A glycine, with no side chain to cover it, lay exposed on a helix of the target, a cation transport ATPase. Charged and nonpolar residues surrounded it, and a strand edge ran alongside. A 67-residue minibinder was modelled across both helix and strand. None of these binders was made or assayed, so all structures and binding effects are computed predictions.

Target sequence: MGIGMQIVYLGFCGTARLEGEAAAQLVRLERYSGLLSNCHLAIEEIHSPSARPTYDVRLDLITRTRDLKPIEHCSSEDAEHAVRCAFDAAEKELQATENATKQRRQ

Starting binder: SYYANLSRILTEEEKREIIERAREKLGDDVTVIEEENGVYFRISPNFFIAIIKDRDRVRVYVWRVEQ

A model of the two together, with the target as the first chain:
Amino acid sequence: MGIGMQIVYLGFCGTARLEGEAAAQLVRLERYSGLLSNCHLAIEEIHSPSARPTYDVRLDLITRTRDLKPIEHCSSEDAEHAVRCAFDAAEKELQATENATKQRRQ
Amino acid sequence: SYYANLSRILTEEEKREIIERAREKLGDDVTVIEEENGVYFRISPNFFIAIIKDRDRVRVYVWRVEQ
């Protein structure tokens, strides 16, 4: 059993470095493969005339019942950090869901 | 939505960078299998990652095979 992910870059071409980071972050969620079937990772480069670009990361979790669970956006001048931030939030959400399920069964 | 983000066959440099980043996060002991459009990692005897470029998208799949 496994989890799939699609990555989309908005406003830039992405990098191999980001792809390796995102794949490594998805490993954290593998233990939740009973709940989670897929996710969509969108990384958007936001330009500002007065600053270096920032990266806004959206991560949408798709459950095995095909419910969509969006994760709060994370933004950073460091795209890898924004990706890690999104996966931190996703892991917390999935852990909370798993804990609630266990409580109800006990 | 972005034709500037059109998918392409991974270059050897891109594969090397993906592998380097993945090894930094996953450990140096992972087995790597390179394909024309993707990289596969065997992290342990029953745990795998694939990173595949498909047109304008990157697809990642992580799976475990039960023993």

The binder's helix 1 crossed that glycine, Gly20, along with target Ala16 and Ala24. Its strand 3 rested on target Ala23, Val27 and Glu30. On strand 4, binder Val58, Val60, Val62 and Arg64 formed backbone hydrogen bonds with target Ile7, Met5, Ile3 and Met1, respectively.

## Trial 1: L10F+K25R+R59L

The predicted effect of L10F+K25R+R59L on binding was strongly positive. On helix 1, Arg25 kept the lysine's salt bridge to target Glu21, its contact with Ala24 and its proximity to the like-charged Arg84. On strand 4, Leu59 lay against target Gln6 as arginine had, while loop residue Phe10 just reached target Glu19. Elsewhere, binder Glu24 gained a salt bridge to target Arg17. No single substitution could be credited, and all three were carried forward.

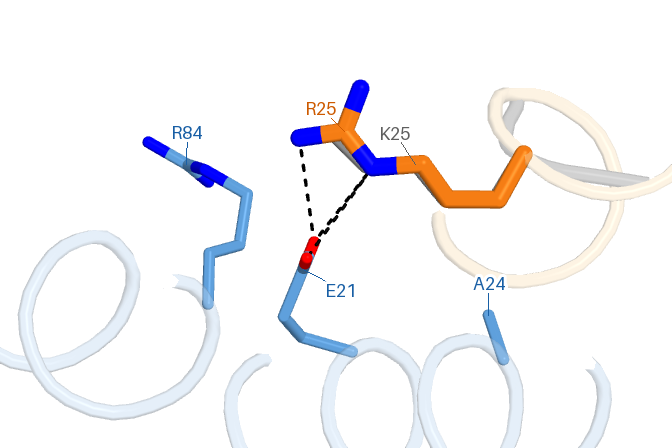
K25R is shown with the old side chain in gray, the new one in orange, and target Glu21, Ala24 and Arg84 in blue. Dashes in these pictures mark polar contacts in a single prediction; a bond that most other predictions lack is treated as absent in the text.

## Trial 2: L26K+L59P+R64L

Benchmarked against the best design so far, L26K+L59P+R64L ranked far lower for predicted binding and was dropped. The variant could not be placed reliably on the target. Previously, binder Leu26 had covered target Ala24 and Val27, Leu59 had touched target Gln6, and Arg64 had paired with target Glu30. A charge on a nonpolar patch, a proline within a strand and a lost salt bridge were all plausible causes.

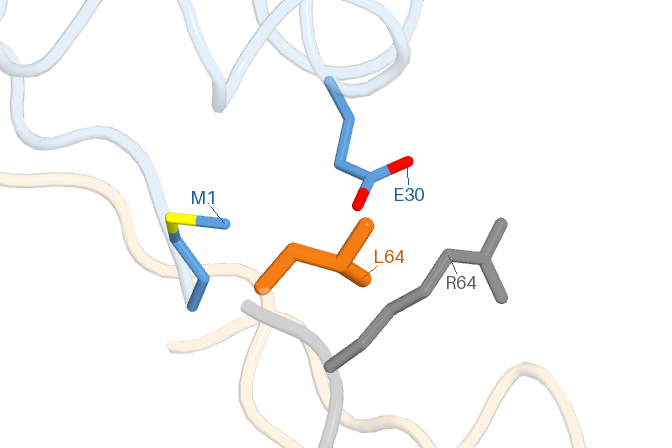
R64L is shown near target Met1 and Glu30, with the variant laid onto the earlier design's pose.

## Trial 3: Y3I+V62Y

With Y3I+V62Y, modelled binding deteriorated sharply, and the pair was discarded. No dependable bound arrangement emerged. The binder's loop residue Tyr3 had lain along target Tyr9 through Phe12, and Val62 had fitted against target Leu26, Val27 and Glu30. Tyrosine may have been too large for the valine's space, although removing the loop's aromatic ring could also have mattered.

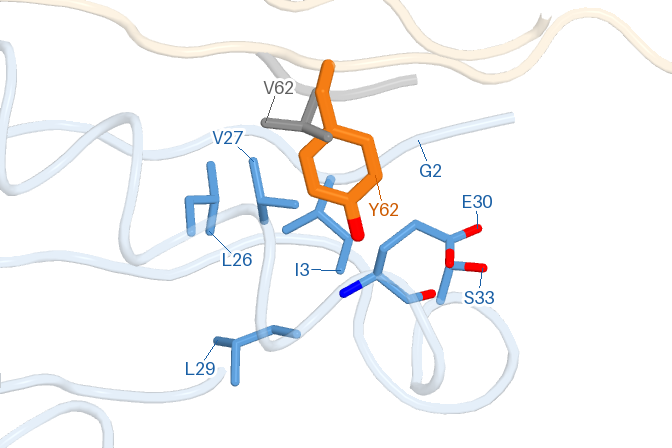
V62Y is shown among target residues including Ile3, Leu26, Val27 and Glu30.

## Trial 4: V62S+R64L

V62S+R64L in the binder weakened predicted binding and was not kept. Ser62 preserved the strand pairing with target Ile3 and hydrogen-bonded to target Glu30, but gave up the valine's nonpolar packing. Leu64 lost both the salt bridge to target Glu30 and the backbone bond to Met1. The serine's new polar contacts apparently did not repay these combined losses.

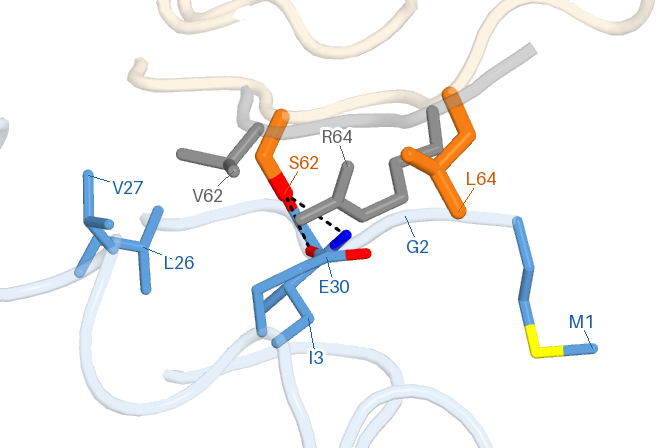
V62S+R64L is shown with target Met1, Ile3, Leu26, Val27 and Glu30.

## Trial 5: R21K+F47L

The computed effect of R21K+F47L on binding was positive, and both substitutions were retained. On helix 1, Lys21 kept the arginine's salt bridges to target Glu21 and Glu80. It remained near target Arg17 but was no longer close to Arg84, which may have eased repulsion. On strand 3, Leu47 still touched target Glu30 but left Val27, which binder Ile43 now contacted. Either change could have supplied the gain.

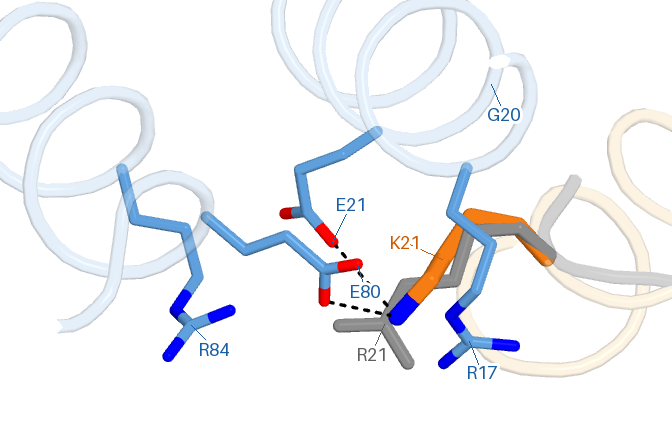
R21K is shown with target Arg17, Gly20, Glu21, Glu80 and Arg84.

## Trial 6: R57T

Against the best design so far, R57T ranked about equally for predicted binding and was not adopted. On strand 4, Arg57 had hydrogen-bonded to target Gln6, whereas the shorter threonine only grazed Gln6 and Ile7. That bond seemed to be worth little, as is common where water can serve as an alternative partner.

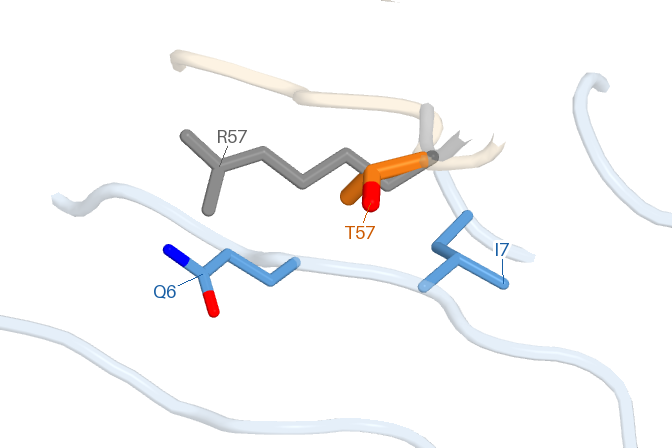
R57T is shown beside target Gln6 and Ile7.

## Trial 7: V62I

With V62I, modelled binding remained essentially unchanged. Isoleucine kept the valine's contacts and added packing against target Ile3, while binder Ile43 left target Val27 and binder Arg64 lost its backbone bond to target Met1. The site appeared to accept a slightly larger branched side chain, with gains and losses perhaps cancelling. Val62 stayed.

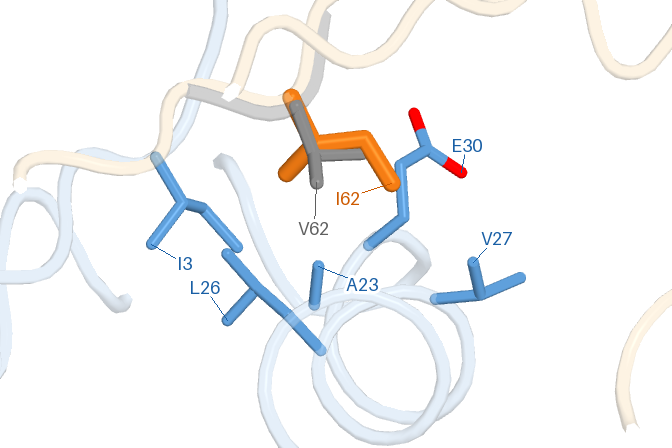
V62I is shown with target Ile3, Ala23, Leu26, Val27 and Glu30.

## Trial 8: R57E

R57E in the binder left predicted binding about as it was. Glutamate lost the hydrogen bond to target Gln6 and made only marginal contact there. Tolerance of a full charge reversal suggested that this position had no need for a positive side chain. The design kept Arg57.

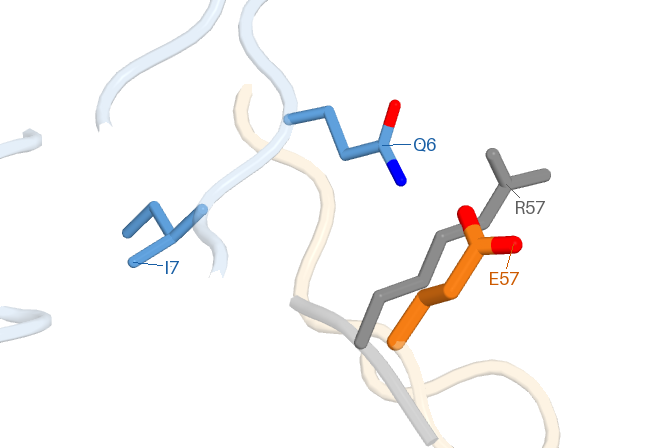
R57E is shown next to target Gln6 and Ile7.

## Trial 9: E17L

The expected effect of E17L on binding was neutral, so binder Glu17 remained. On helix 1, glutamate and leucine both rested against target Ala16 and Arg17. The glutamate's carbon chain may already have provided what packing this spot offered.

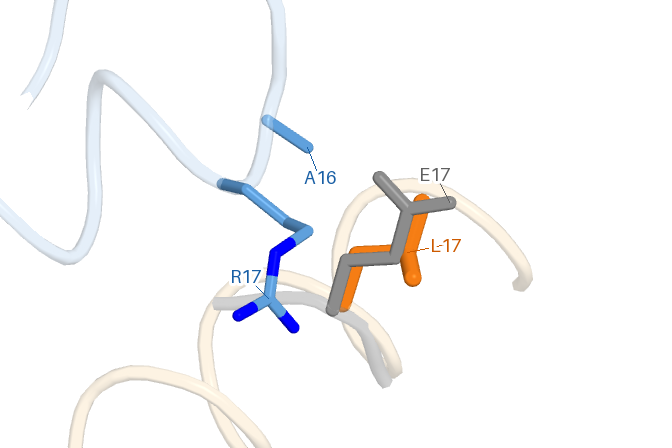
E17L is shown against target Ala16 and Arg17.

## Trial 10: E24Y

Compared with the best design so far, E24Y ranked about level for computed binding and was set aside. On helix 1, Glu24 had formed a salt bridge with target Arg17, and tyrosine found no lasting partner. The charge pair probably contributed little, since surface salt bridges must compete with hydration.

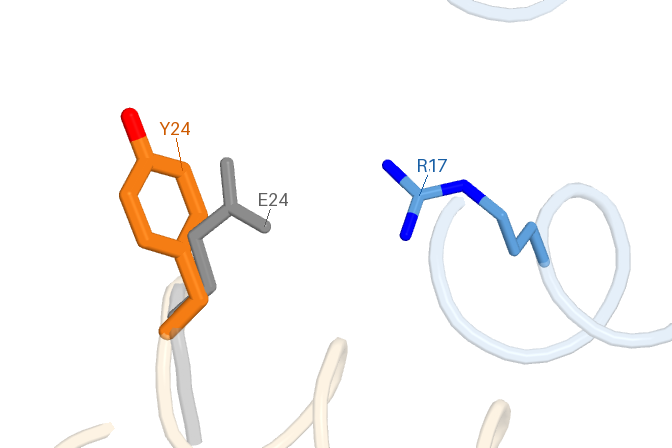
E24Y is shown with target Arg17.

## Trial 11: E14L+L59A+R64D

With E14L+L59A+R64D, predicted binding deteriorated greatly, and none of the three was kept. Asp64 held the backbone bond to target Met1 but put a negative charge beside target Glu30, where arginine had formed a salt bridge. On helix 1, Leu14 still touched target Ala16, while on strand 4, Ala59 largely withdrew from target Gln6. Repulsion at binder position 64 was the likeliest cause, though it was not isolated.

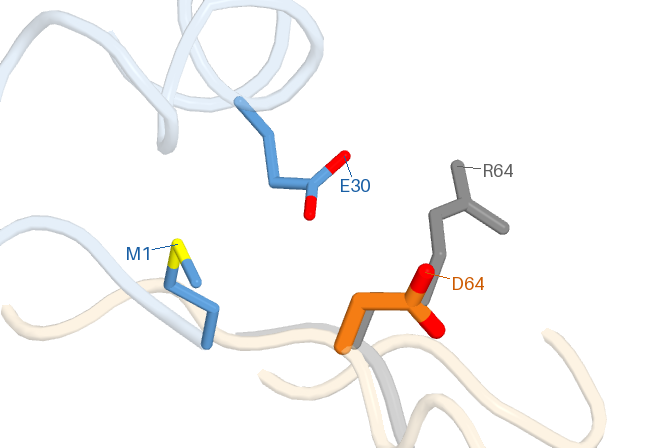
R64D is shown with target Met1 and Glu30.

## Trial 12: K21H+V60H+Y61T

K21H+V60H+Y61T in the binder greatly weakened modelled binding and was rejected. His21 replaced the salt bridges to target Glu21 and Glu80 with a hydrogen bond to Glu21, and Thr61 lost most of the tyrosine's contact with target Gly4. Val60 had nestled among target Met5, Ala23 and Leu26. Histidine left Leu26 and extended to Ile7, Glu19 and Ala22. Strand 4 also lost its backbone bonds to target Ile7 and Met1, hinting that a bulky polar residue in its middle disturbed the pairing.

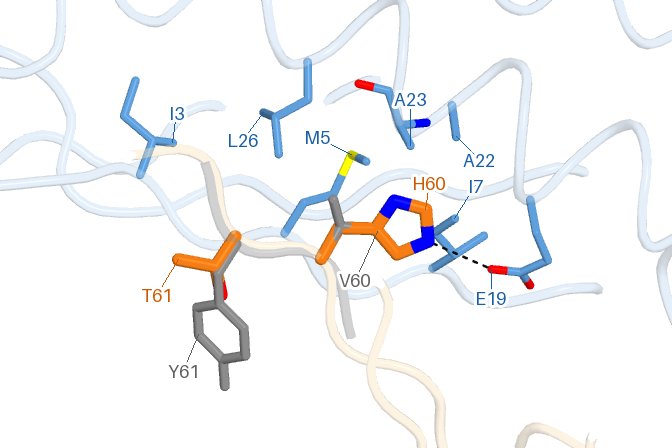
V60H+Y61T is shown among target residues including Met5, Ile7, Glu19, Ala23 and Leu26.

## Trial 13: L59N

The predicted effect of L59N on binding was neutral, and Leu59 stayed. Leucine had lain against target Gln6, while asparagine only brushed Met5 and Gln6. Side chains alternate sides along a strand, so this one probably faced away from the target helix, where a polar residue would cost little.

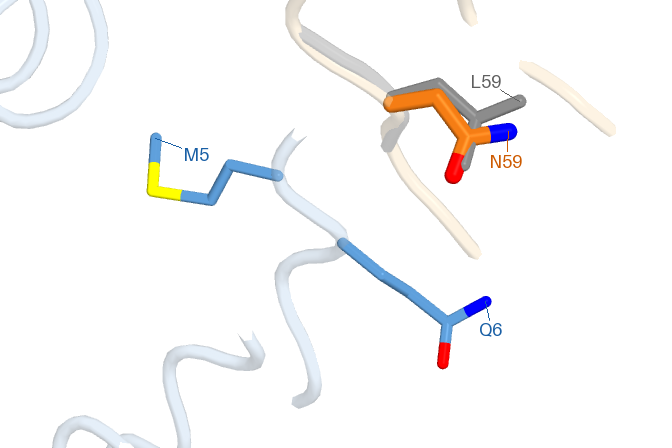
L59N is shown beside target Met5 and Gln6.

## Trial 14: R57S+V58G

Benchmarked against the best design so far, R57S+V58G ranked far lower for expected binding and was dropped. Ser57 touched target Gln6 without the former hydrogen bond. Gly58 kept its backbone bond to target Ile7 but lost the valine's packing against Ile7 and Glu19. Since binder position 57 had tolerated single changes, suspicion fell on the glycine, which leaves a gap and makes a strand more flexible.

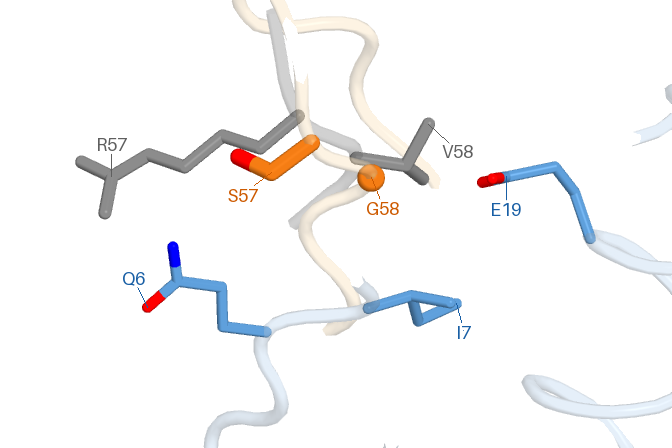
R57S+V58G is shown with target Gln6, Ile7 and Glu19.

## Trial 15: F10I+R57V

With F10I+R57V, computed binding deteriorated, and the pair was not retained. In the binder's loop, Ile10 lost the phenylalanine's faint contact with target Glu19. Val57 gave up the bond to target Gln6 and merely skimmed Ile7 and Val8. These small contact changes did not clearly explain the decline.

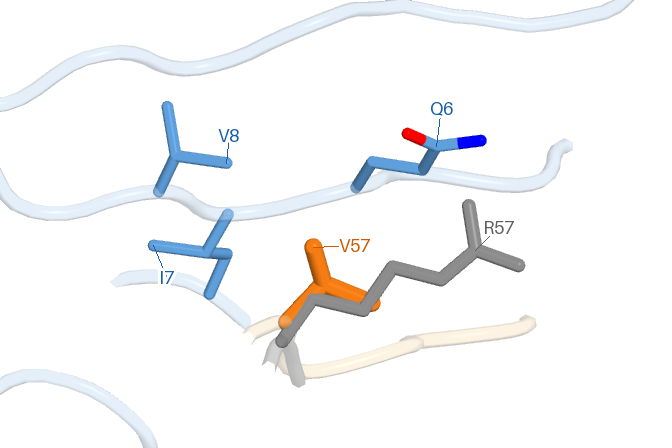
R57V is shown near target Gln6, Ile7 and Val8.

## Trial 16: A22V

A22V in the binder strengthened predicted binding and was carried forward. On helix 1, Ala22 had made no consistent contact, whereas valine reached target Gly20. A glycine leaves a shallow hollow on a helix, and the larger nonpolar side chain plausibly filled it. The gain came even though binder Leu26 lost contact with target Val27.

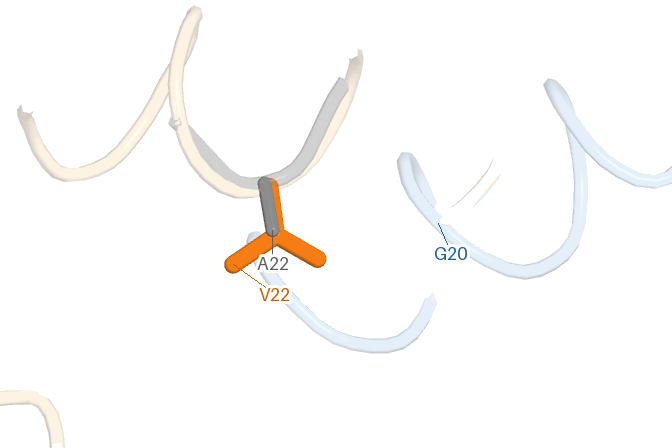
A22V is shown with target Gly20.

## Trial 17: K21Y+R57Y+V60F

The modelled effect of K21Y+R57Y+V60F on binding was negative, and the variant was discarded. Tyr21 traded the lysine's salt bridges for a hydrogen bond to target Glu21, and Tyr57 moved from target Gln6 to Val8. Phe60, like histidine earlier, left target Leu26 for Ile7, Glu19 and Ala22. Binder Val22 also came off target Gly20, suggesting that the rings shifted the fit, though their separate effects were unresolved.

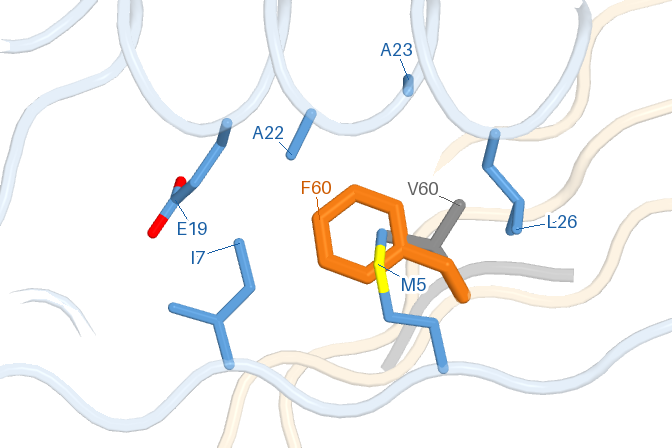
V60F is shown with target Met5, Ile7, Glu19, Ala22, Ala23 and Leu26.

## The resulting design

The best design overall came from trial 16 and carried L10F+R21K+A22V+K25R+F47L+R59L. It ranked far above the start for predicted binding, and its interface was modelled with confidence.

Final binder: SYYANLSRIFTEEEKREIIEKVRERLGDDVTVIEEENGVYFRISPNLFIAIIKDRDRVLVYVWRVEQ

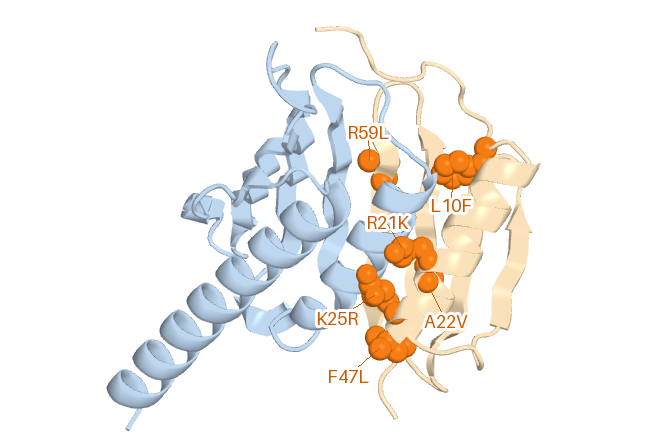
The whole final complex is shown with the target in pale blue, the binder in pale orange and the side chains that differ from the start as orange spheres.

## What this target wanted

The predictions favored a binder strand paired with target Met1 through Ile7, with compact, branched nonpolar side chains at binder positions 58, 60 and 62. Valine served at all three, and isoleucine did as well at 62. They also favored keeping binder Arg64 opposite target Glu30.

On the binder's helix, the clearest preference was valine over alanine at 22, facing target Gly20. The best design also had Lys21 and Arg25 paired with target Glu21, with Lys21 reaching Glu80 too. Its nonpolar Leu26, Ile43, Ile49 and Ile51 covered target Ala23, Ala24 and Val27. Binder positions 17, 24, 57 and 59 accepted the single substitutions tried without a clear predicted change.

The predictions argued against glycine at binder position 58, proline at 59, rings at 21 or 60, serine or tyrosine at 62, lysine at 26, and leucine or aspartate at 64. Each appeared only alongside other substitutions, so these cautions remained inferences from combinations.